Side-chain changes in a minibinder against a bacterial AMP-binding enzyme domain

The target is a bacterial AMP-binding enzyme C-terminal domain-containing protein.

Target sequence: MGRKDGLLKVGGHRINPDEVEEVLMESGLLVEVAVVGIPDTLLGTQLCALGVAKLEGCSEKEIMAFAAQRLPRHKVPGRIQLLPKLPKNWSAKIDRRECERLAMEFRDSG

Starting binder sequence: QKLKFSPKDRRFLIYTIRSYQKNGKKTDKKIKKKMDKMGKKYAKIDSESWYLAYVAQDVLEGLIPDKNIDKLLKLIQ

Computed backbone of the complex, before any changes:
């Protein structure tokens, strides 16, 4: 349901992760980004963005601030995590299942 | 990581959520705007605080089950 139609359910909202990714890329701060949903005890599902920064000095706070100014609050990722690279599958496309797994690891390793 | 709400913002969050629960799950539009402005401040300060402020806003919109409202209050306190 969620992934097949491209929509995520977050706190009663249906959210297109591609739309959120496009807005985040407009920041000019990211090489690439993946927006995924992970389980959350308050909302059921929380949006998480995993990104590769263009410059080493870029912070998650900077990207979060950009997103919060451009998106309605329910589309702003609850977590933003910068990585050296995003996981890719054998076909060199972003591996969204691995992104979900990493996002849950970051949530849990607080 | 500990939440970064100022004491004033923490009191505002707790008071507003409890008022919502007591007043038949109704909140004045002006108060919702204050909550939104307060929450946006935390986007550049602390992602966990921002997240809980976002959940608080969804509480005021009637989108959060009652048991999760109580859980939210425990986390903010």
């Amino acid at each position: 349901m969620g992934r097949k139609d491209g929509l995520l359910k977050v706190g009663g909202h249906r959210i297109n992760p591609d739309e959120v990714e496009e807005v985040l890329m407009e920041s000019g701060l990211l090489v690439e980004v993946a927006v995924v949903g992970i389980p959350d005890t308050l909302l059921g599902t929380q949006l998480c963005a995993l990104g590769v920064a263009k410059l080493e000095g870029c912070s998650e706070k900077e990207i979060m601030a950009f997103a919060a100014q451009r998106l309605p609050r329910h589309k702003v990722p609850g977590r933003i995590q910068l990585l050296p690279k995003l996981p890719k599958n054998w076909s060199a496309k972003i591996d969204r299942r691995e992104c979900e797994r990493l996002a849950m690891e970051f949530r849990d390793s607080g | 990581q500990k939440l970064k709400f100022s004491p004033k913002d923490r009191r505002f969050l707790i008071y507003t959520i409890r008022s919502y629960q007591k007043n038949g799950k109704k909140t004045d539009k002006k108060i919702k705007k204050k909550m939104d402005k307060m929450g946006k401040k935390y986007a550049k300060i602390d992602s966990e605080s921002w997240y809980l402020a976002y959940v608080a806003q969804d509480v005021l919109e009637g989108l959060i089950p009652d048991k999760n409202i109580d859980k939210l209050l425990k986390l903010i306190q």

Every structure and outcome here comes from a computed prediction of the interface, not from measurement.

The first design changes Y to F at position 51 and L to P at position 75. Binder Y51 hydrogen-bonds to target D40 and rests against D40, L43 and Q46; binder L75 grazes target L42. Is this design predicted to bind less well than its parent, the best design so far (here, the starting binder)?

Prediction: Yes, far less well, so the parent stays. No reliable binding arrangement emerges. The lost hydroxyl, a helix-disrupting proline, or both could be responsible.

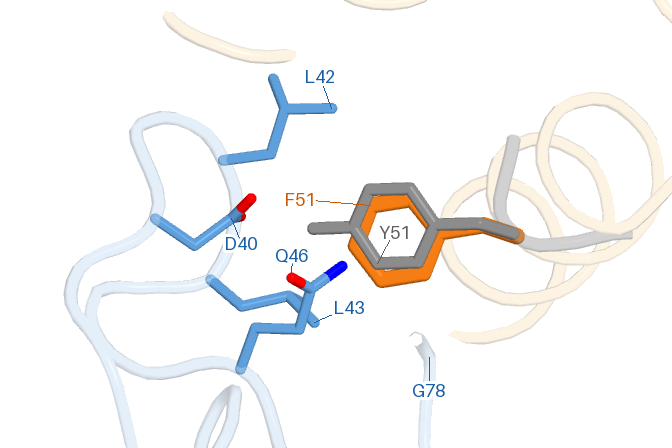
Y to F at position 51 near target D40, L43 and Q46, with the old side chain gray, the new one orange and target residues blue. In every panel, a dashed line is a polar contact in that particular model; the discussion ignores those that don't recur across predictions.

Binder N68 touches target L42 and hydrogen-bonds to its backbone. With N to D at position 68, which is expected to bind more tightly, design or parent?

Prediction: The parent, by far. The design cannot be placed with confidence, perhaps because aspartate lacks the amide that donates a hydrogen bond.

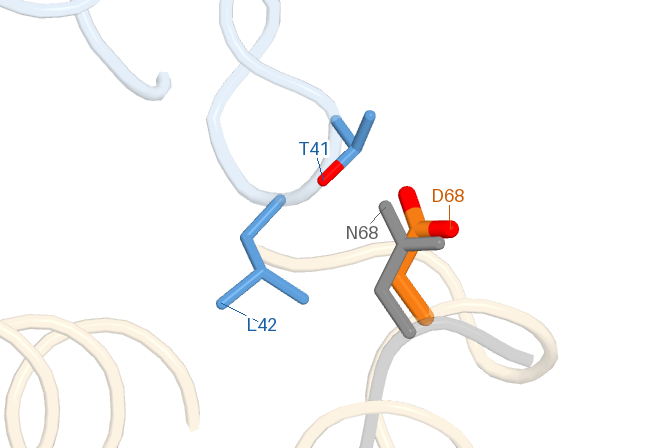
N to D at position 68, beside target T41 and L42.

Binder D36, in helix 2, has no consistent target contact. Would D to E at position 36 make modelled binding worse or better?

Prediction: Neither, and the parent stays. E36 also finds no steady partner, which may explain the tie, although binder I45 loses its backbone hydrogen bond to target K61.

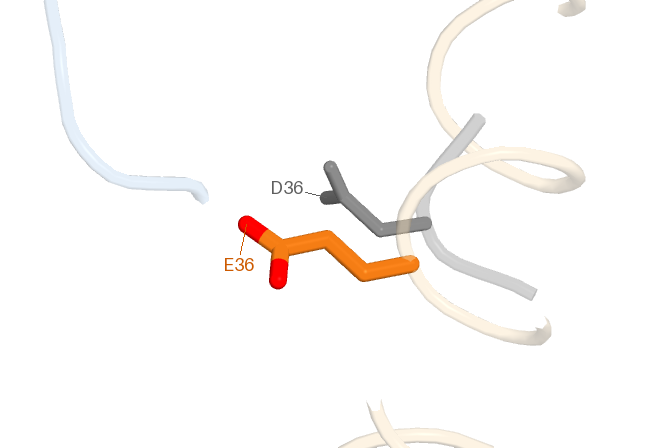
D to E at position 36, with no target residue close enough to show.

Binder E61, in helix 3, only brushes target R73. Is E to R at position 61 predicted to harm binding?

Prediction: Yes, severely. The complex becomes uncertain, plausibly because the new arginine repels target R73.

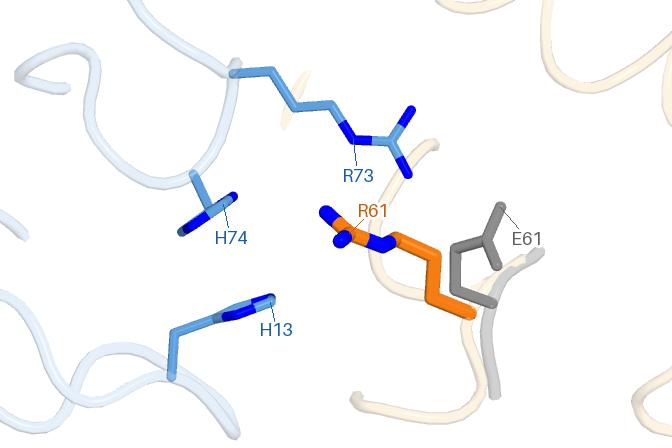
E to R at position 61, near target H13, R73 and H74.

This design pairs D to E at position 36 with W to R at position 50. Binder D36 lacks a steady partner, while W50 lies against target M64 and V76. Is it predicted to bind less well than the parent?

Prediction: No, better, and it becomes the parent. R50 still meets target M64 and hydrogen-bonds to the backbone of target P77 and G78. Binder Y54 trades target L43 and H74 for V76, and binder Q57 gains a hydrogen bond to target R73. Since E36 alone is neutral, the gain probably comes from arginine, whose long stem and polar tip suit a greasy patch bordered by backbone.

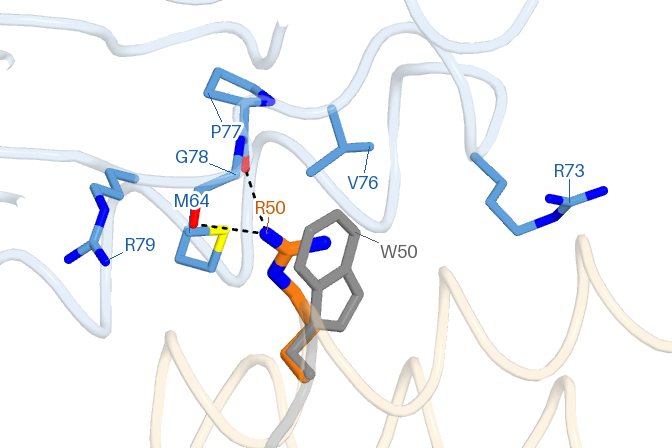
W to R at position 50, among target M64, V76, P77 and G78.

Binder E61 still skims target R73. With E to D at position 61, which is expected to bind more tightly, design or parent?

Prediction: Neither; they look equivalent, and the parent stays. D61 forms a salt bridge with target R73, so the contacts alone do not explain the tie.

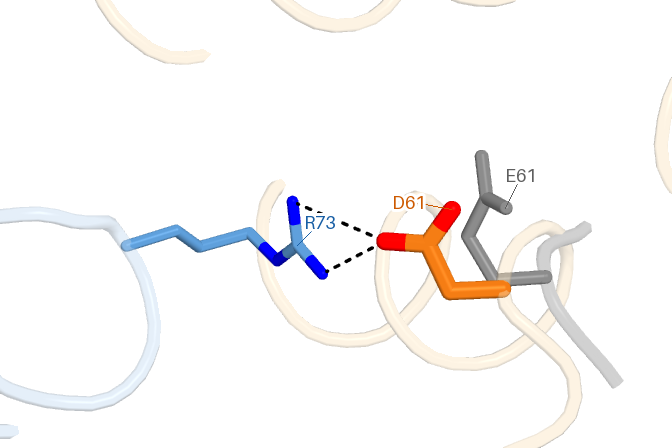
E to D at position 61, beside target R73.

Binder Q57 touches and hydrogen-bonds to target R73, which binder E61 just reaches. Would Q to A at position 57 with E to D at position 61 make modelled binding worse or better?

Prediction: Better, and both changes carry forward. A57 sits against target R73, which now forms salt bridges with binder D61 and E36 and lies near binder K32. As D61 alone is neutral, the smaller alanine may give the acids room to surround the arginine.

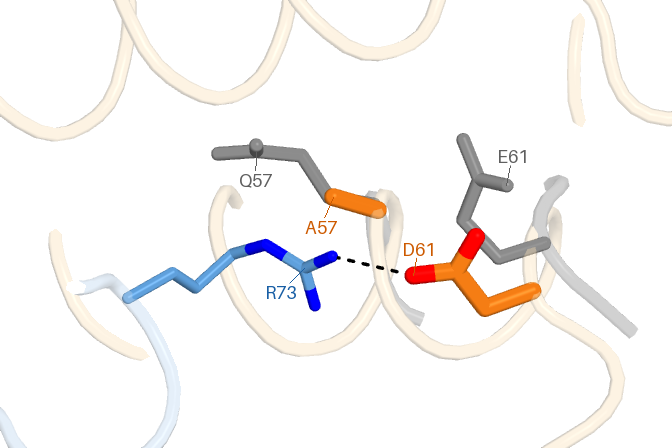
Q to A at position 57 and E to D at position 61, beside target R73.

Binder R50 engages target M64, P77 and G78, and binder D61 pairs with target R73. Is R to Q at position 50 with D to N at position 61 predicted to harm binding?

Prediction: Yes, greatly. Q50 retains target M64 but loses the backbone hydrogen bonds, and uncharged N61 cannot keep the salt bridge. Either loss could matter.

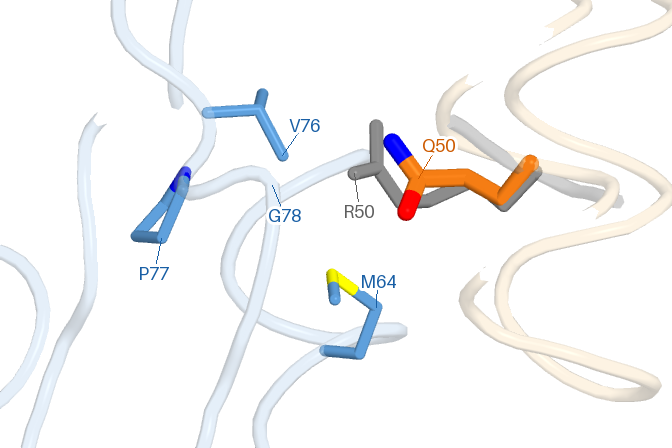
R to Q at position 50, near target M64, P77 and G78.

Next come K to H at position 32 and Y to L at position 54. Binder K32 lies near the like-charged target R73, and binder Y54 leans on target R73 and V76. Is this design predicted to bind less well than the parent?

Prediction: Yes, far less well, with no dependable placement. Losing the broad aromatic ring is a plausible cause, but the two changes cannot be separated.

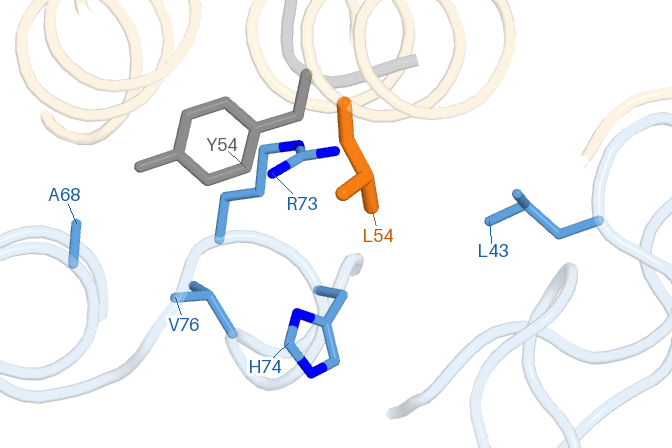
Y to L at position 54, near target R73, H74 and V76.

Binder E36 forms a salt bridge with target R73, while binder K71 grazes target T41 and L42. With E to Q at position 36 and K to F at position 71, which is expected to bind more tightly, design or parent?

Prediction: The parent, by a wide margin. F71 settles against target T41 and L42, but Q36 hardly reaches target R73. The added packing may not repay the lost charge pair.

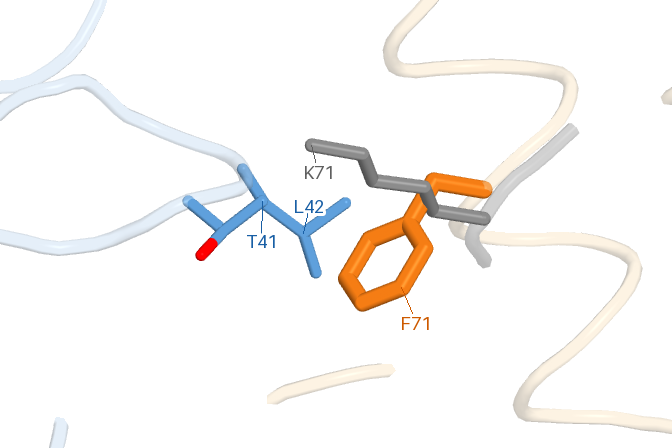
K to F at position 71, beside target T41 and L42.

Binder R50 contacts target M64, P77 and G78, and binder L52 brushes target L42. Would R to E at position 50 with L to K at position 52 make modelled binding worse or better?

Prediction: Much worse, and the geometry is uncertain. Glutamate cannot donate arginine's hydrogen bonds, and lysine in place of leucine might unsettle the binder's fold.

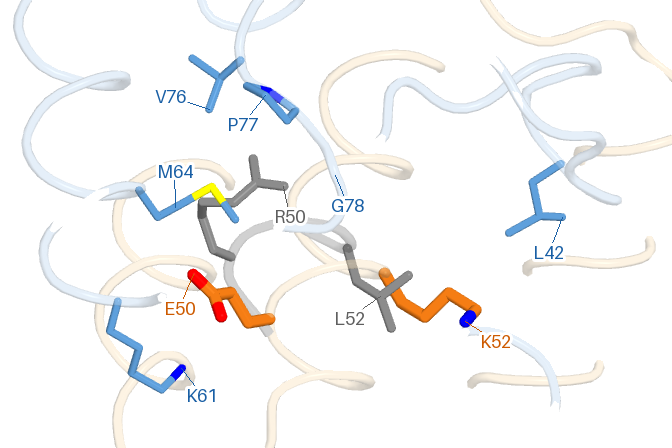
R to E at position 50 and L to K at position 52, with target L42, M64, P77 and G78.

Binder K32 sits close to target R73. Is K to I at position 32 predicted to harm binding?

Prediction: No, it likely helps, and this design becomes the parent. I32 makes only glancing contact with target R73, so the benefit probably comes from removing repulsion between positive charges.

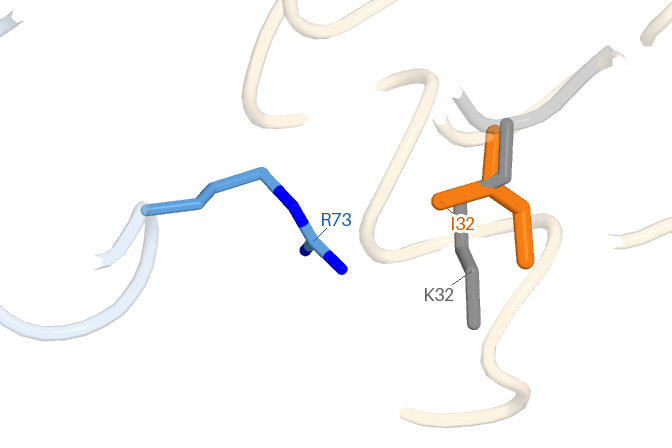
K to I at position 32, beside target R73.

Binder R50 spans target M64 and the backbone of P77 and G78. With Y in its place, a change of R to Y at position 50, is the design predicted to bind less well than the parent?

Prediction: Yes, far less well. Y50 covers target M64, A68 and V76 but makes neither backbone hydrogen bond, while binder K40 and Y54 lose their packing against target A68 and V76, respectively. Aromatic bulk seems a poor substitute for arginine's polar reach.

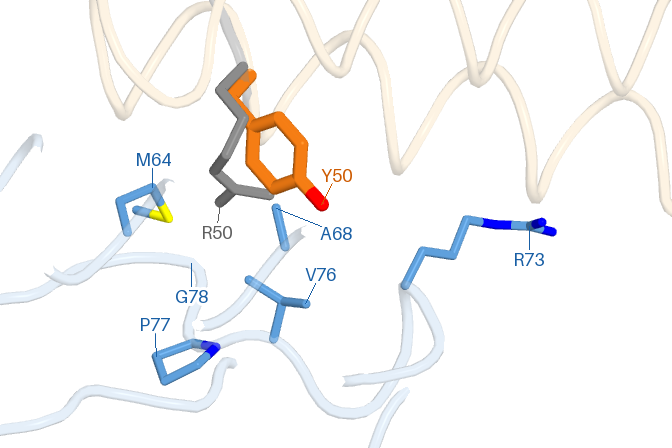
R to Y at position 50, among target M64, A68, V76 and P77.

Binder K40 touches target A68; binder Y51 hydrogen-bonds to target D40 and rests on L43 and G78. With K to H at position 40 and Y to H at position 51, which is expected to bind more tightly, design or parent?

Prediction: The parent, by far. H40 adds a hydrogen bond to the target A68 backbone, and binder E48 pairs with target R79, but H51 retains only target G78. Its shorter ring probably cannot reach target D40, which may outweigh those gains.

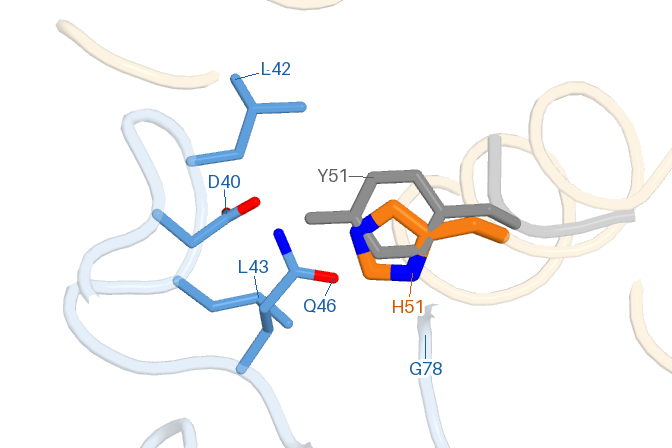
Y to H at position 51, near target D40, L43 and G78.

In a binder loop, L63 skims target G11 and H13, and I64 skims target L42 and L43. Would L to G at position 63 with I to Q at position 64 make modelled binding worse or better?

Prediction: Much worse. G63 has no steady contact, Q64 keeps the light ones, and binder N68 loses a hydrogen bond to the target T41 backbone. These modest differences hardly explain the drop; the loop may become too flexible.

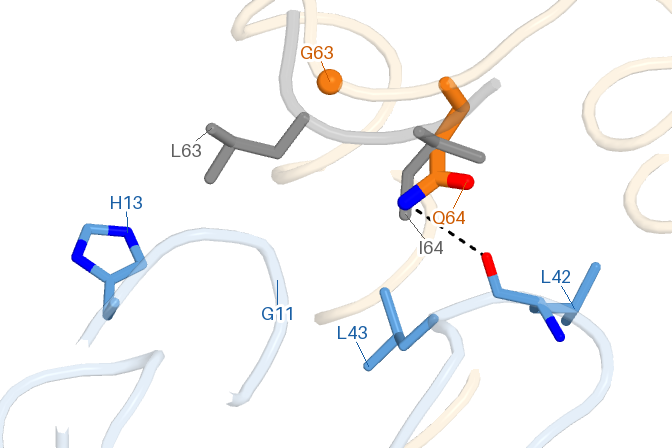
L to G at position 63 and I to Q at position 64, with target G11, H13, L42 and L43.

Binder Y51 engages target D40, L43 and G78, while binder L72 presses against target L42. Is Y to T at position 51 with L to T at position 72 predicted to harm binding?

Prediction: Yes, greatly. T51 hydrogen-bonds to the target G78 backbone but gives up D40 and L43. T72 scarcely reaches target L42, though binder K71 and L75 now meet it. Threonine may be too small at either site.

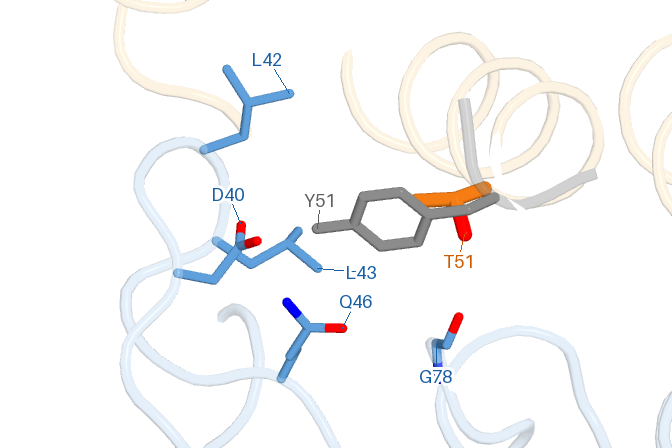
Y to T at position 51, near target D40, L43 and G78.

This design changes A to Y at position 43 and A to Y at position 57. Binder A43 nestles against target M64 and A65, and binder A57 against target R73. Is it predicted to bind less well than the parent?

Prediction: Yes, far less well. No convincing complex forms, suggesting that at least one site lacks room for a ring.

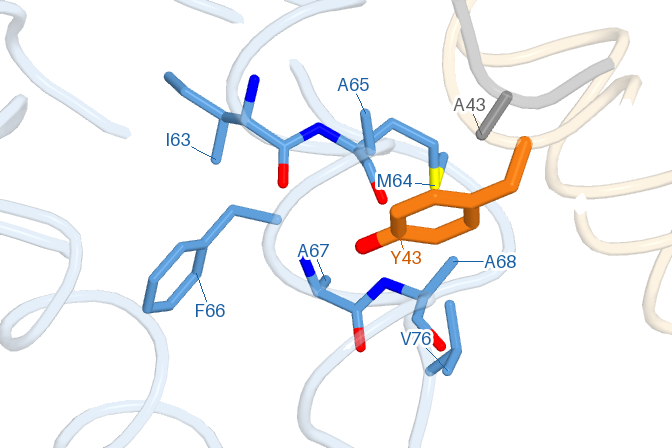
A to Y at position 43, overlaid on the parent's pose near target M64, A65 and A68.

Binder R50 hydrogen-bonds to the target backbone at P77 and G78, and binder N68 does so at target T41 and L42. With R to N at position 50 and N to P at position 68, which is expected to bind more tightly, design or parent?

Prediction: The parent. N50 only brushes target M64 and V76, and P68 touches target L42 without hydrogen bonding. Losing either set of backbone bonds could explain the decline.

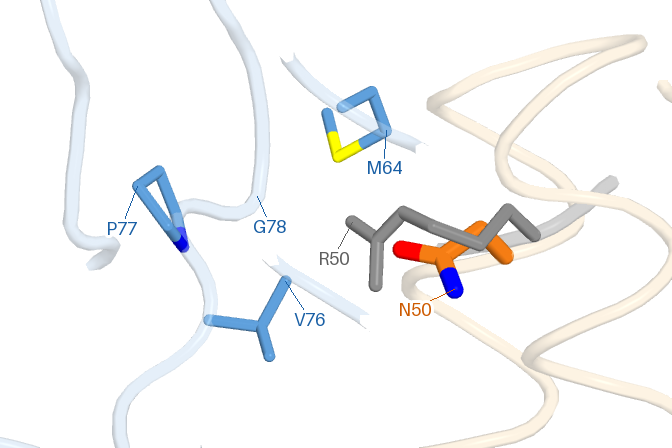
R to N at position 50, near target M64, V76, P77 and G78.

Binder Y54 lies against target R73 and V76, and binder A57 also meets target R73. Would Y to K at position 54 with A to L at position 57 make modelled binding worse or better?

Prediction: Much worse, with no trustworthy arrangement. Lysine may repel target R73, and leucine may crowd it.

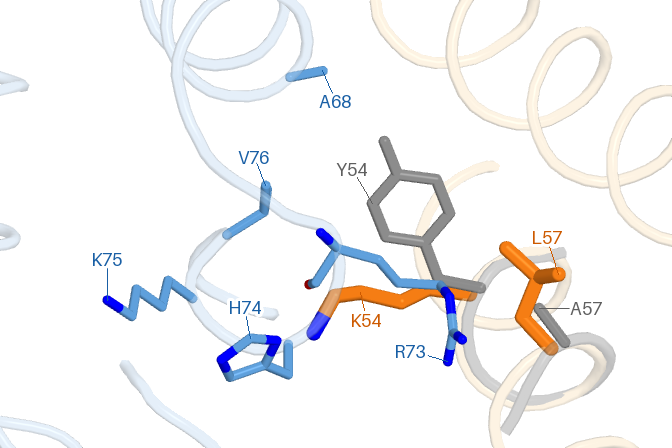
Y to K at position 54 and A to L at position 57, overlaid on the parent's pose near target R73 and V76.

The best design overall carries K to I at position 32, D to E at position 36, W to R at position 50, Q to A at position 57 and E to D at position 61. It is predicted to bind far better than the starting binder, with a confidently modelled interface.

Final binder sequence: QKLKFSPKDRRFLIYTIRSYQKNGKKTDKKIIKKMEKMGKKYAKIDSESRYLAYVAADVLDGLIPDKNIDKLLKLIQ

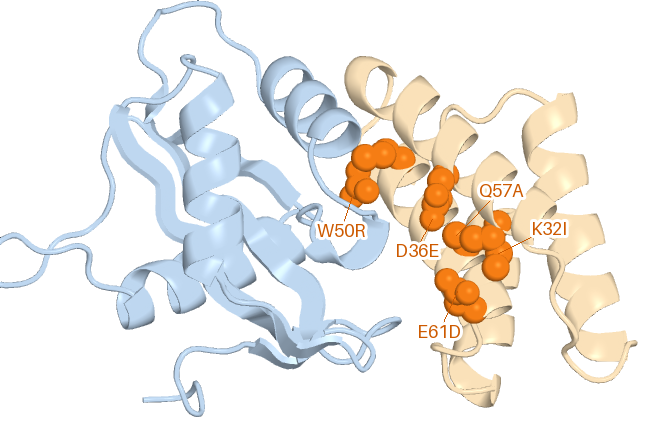
The final complex, with the target pale blue, the binder pale orange and side chains that differ from the start as orange spheres.

Around target R73, the predictions favor acids at binder positions 36, 58 and 61, a small residue at 57, tyrosine at 54 and an uncharged residue at 32. At binder position 50 they favor arginine, which lies along target M64 while reaching the backbone of P77 and G78. Nearby, a small binder residue at 43 fits against target M64 and A65.

Along target D40 to L43, they favor binder Y51 for its hydrogen bond to the acid, binder N68 for its bonds to the backbone, and nonpolar binder V55 and L72 for packing against the leucines.

The predictions argue against positive charge near target R73, an acid at binder position 68 and replacing binder R50. Less certainly, because these changes come in pairs, they also discourage replacing binder Y51 or Y54, adding bulk at binder positions 43 and 57, and stripping the nonpolar side chains from the binder loop at 63 and 64.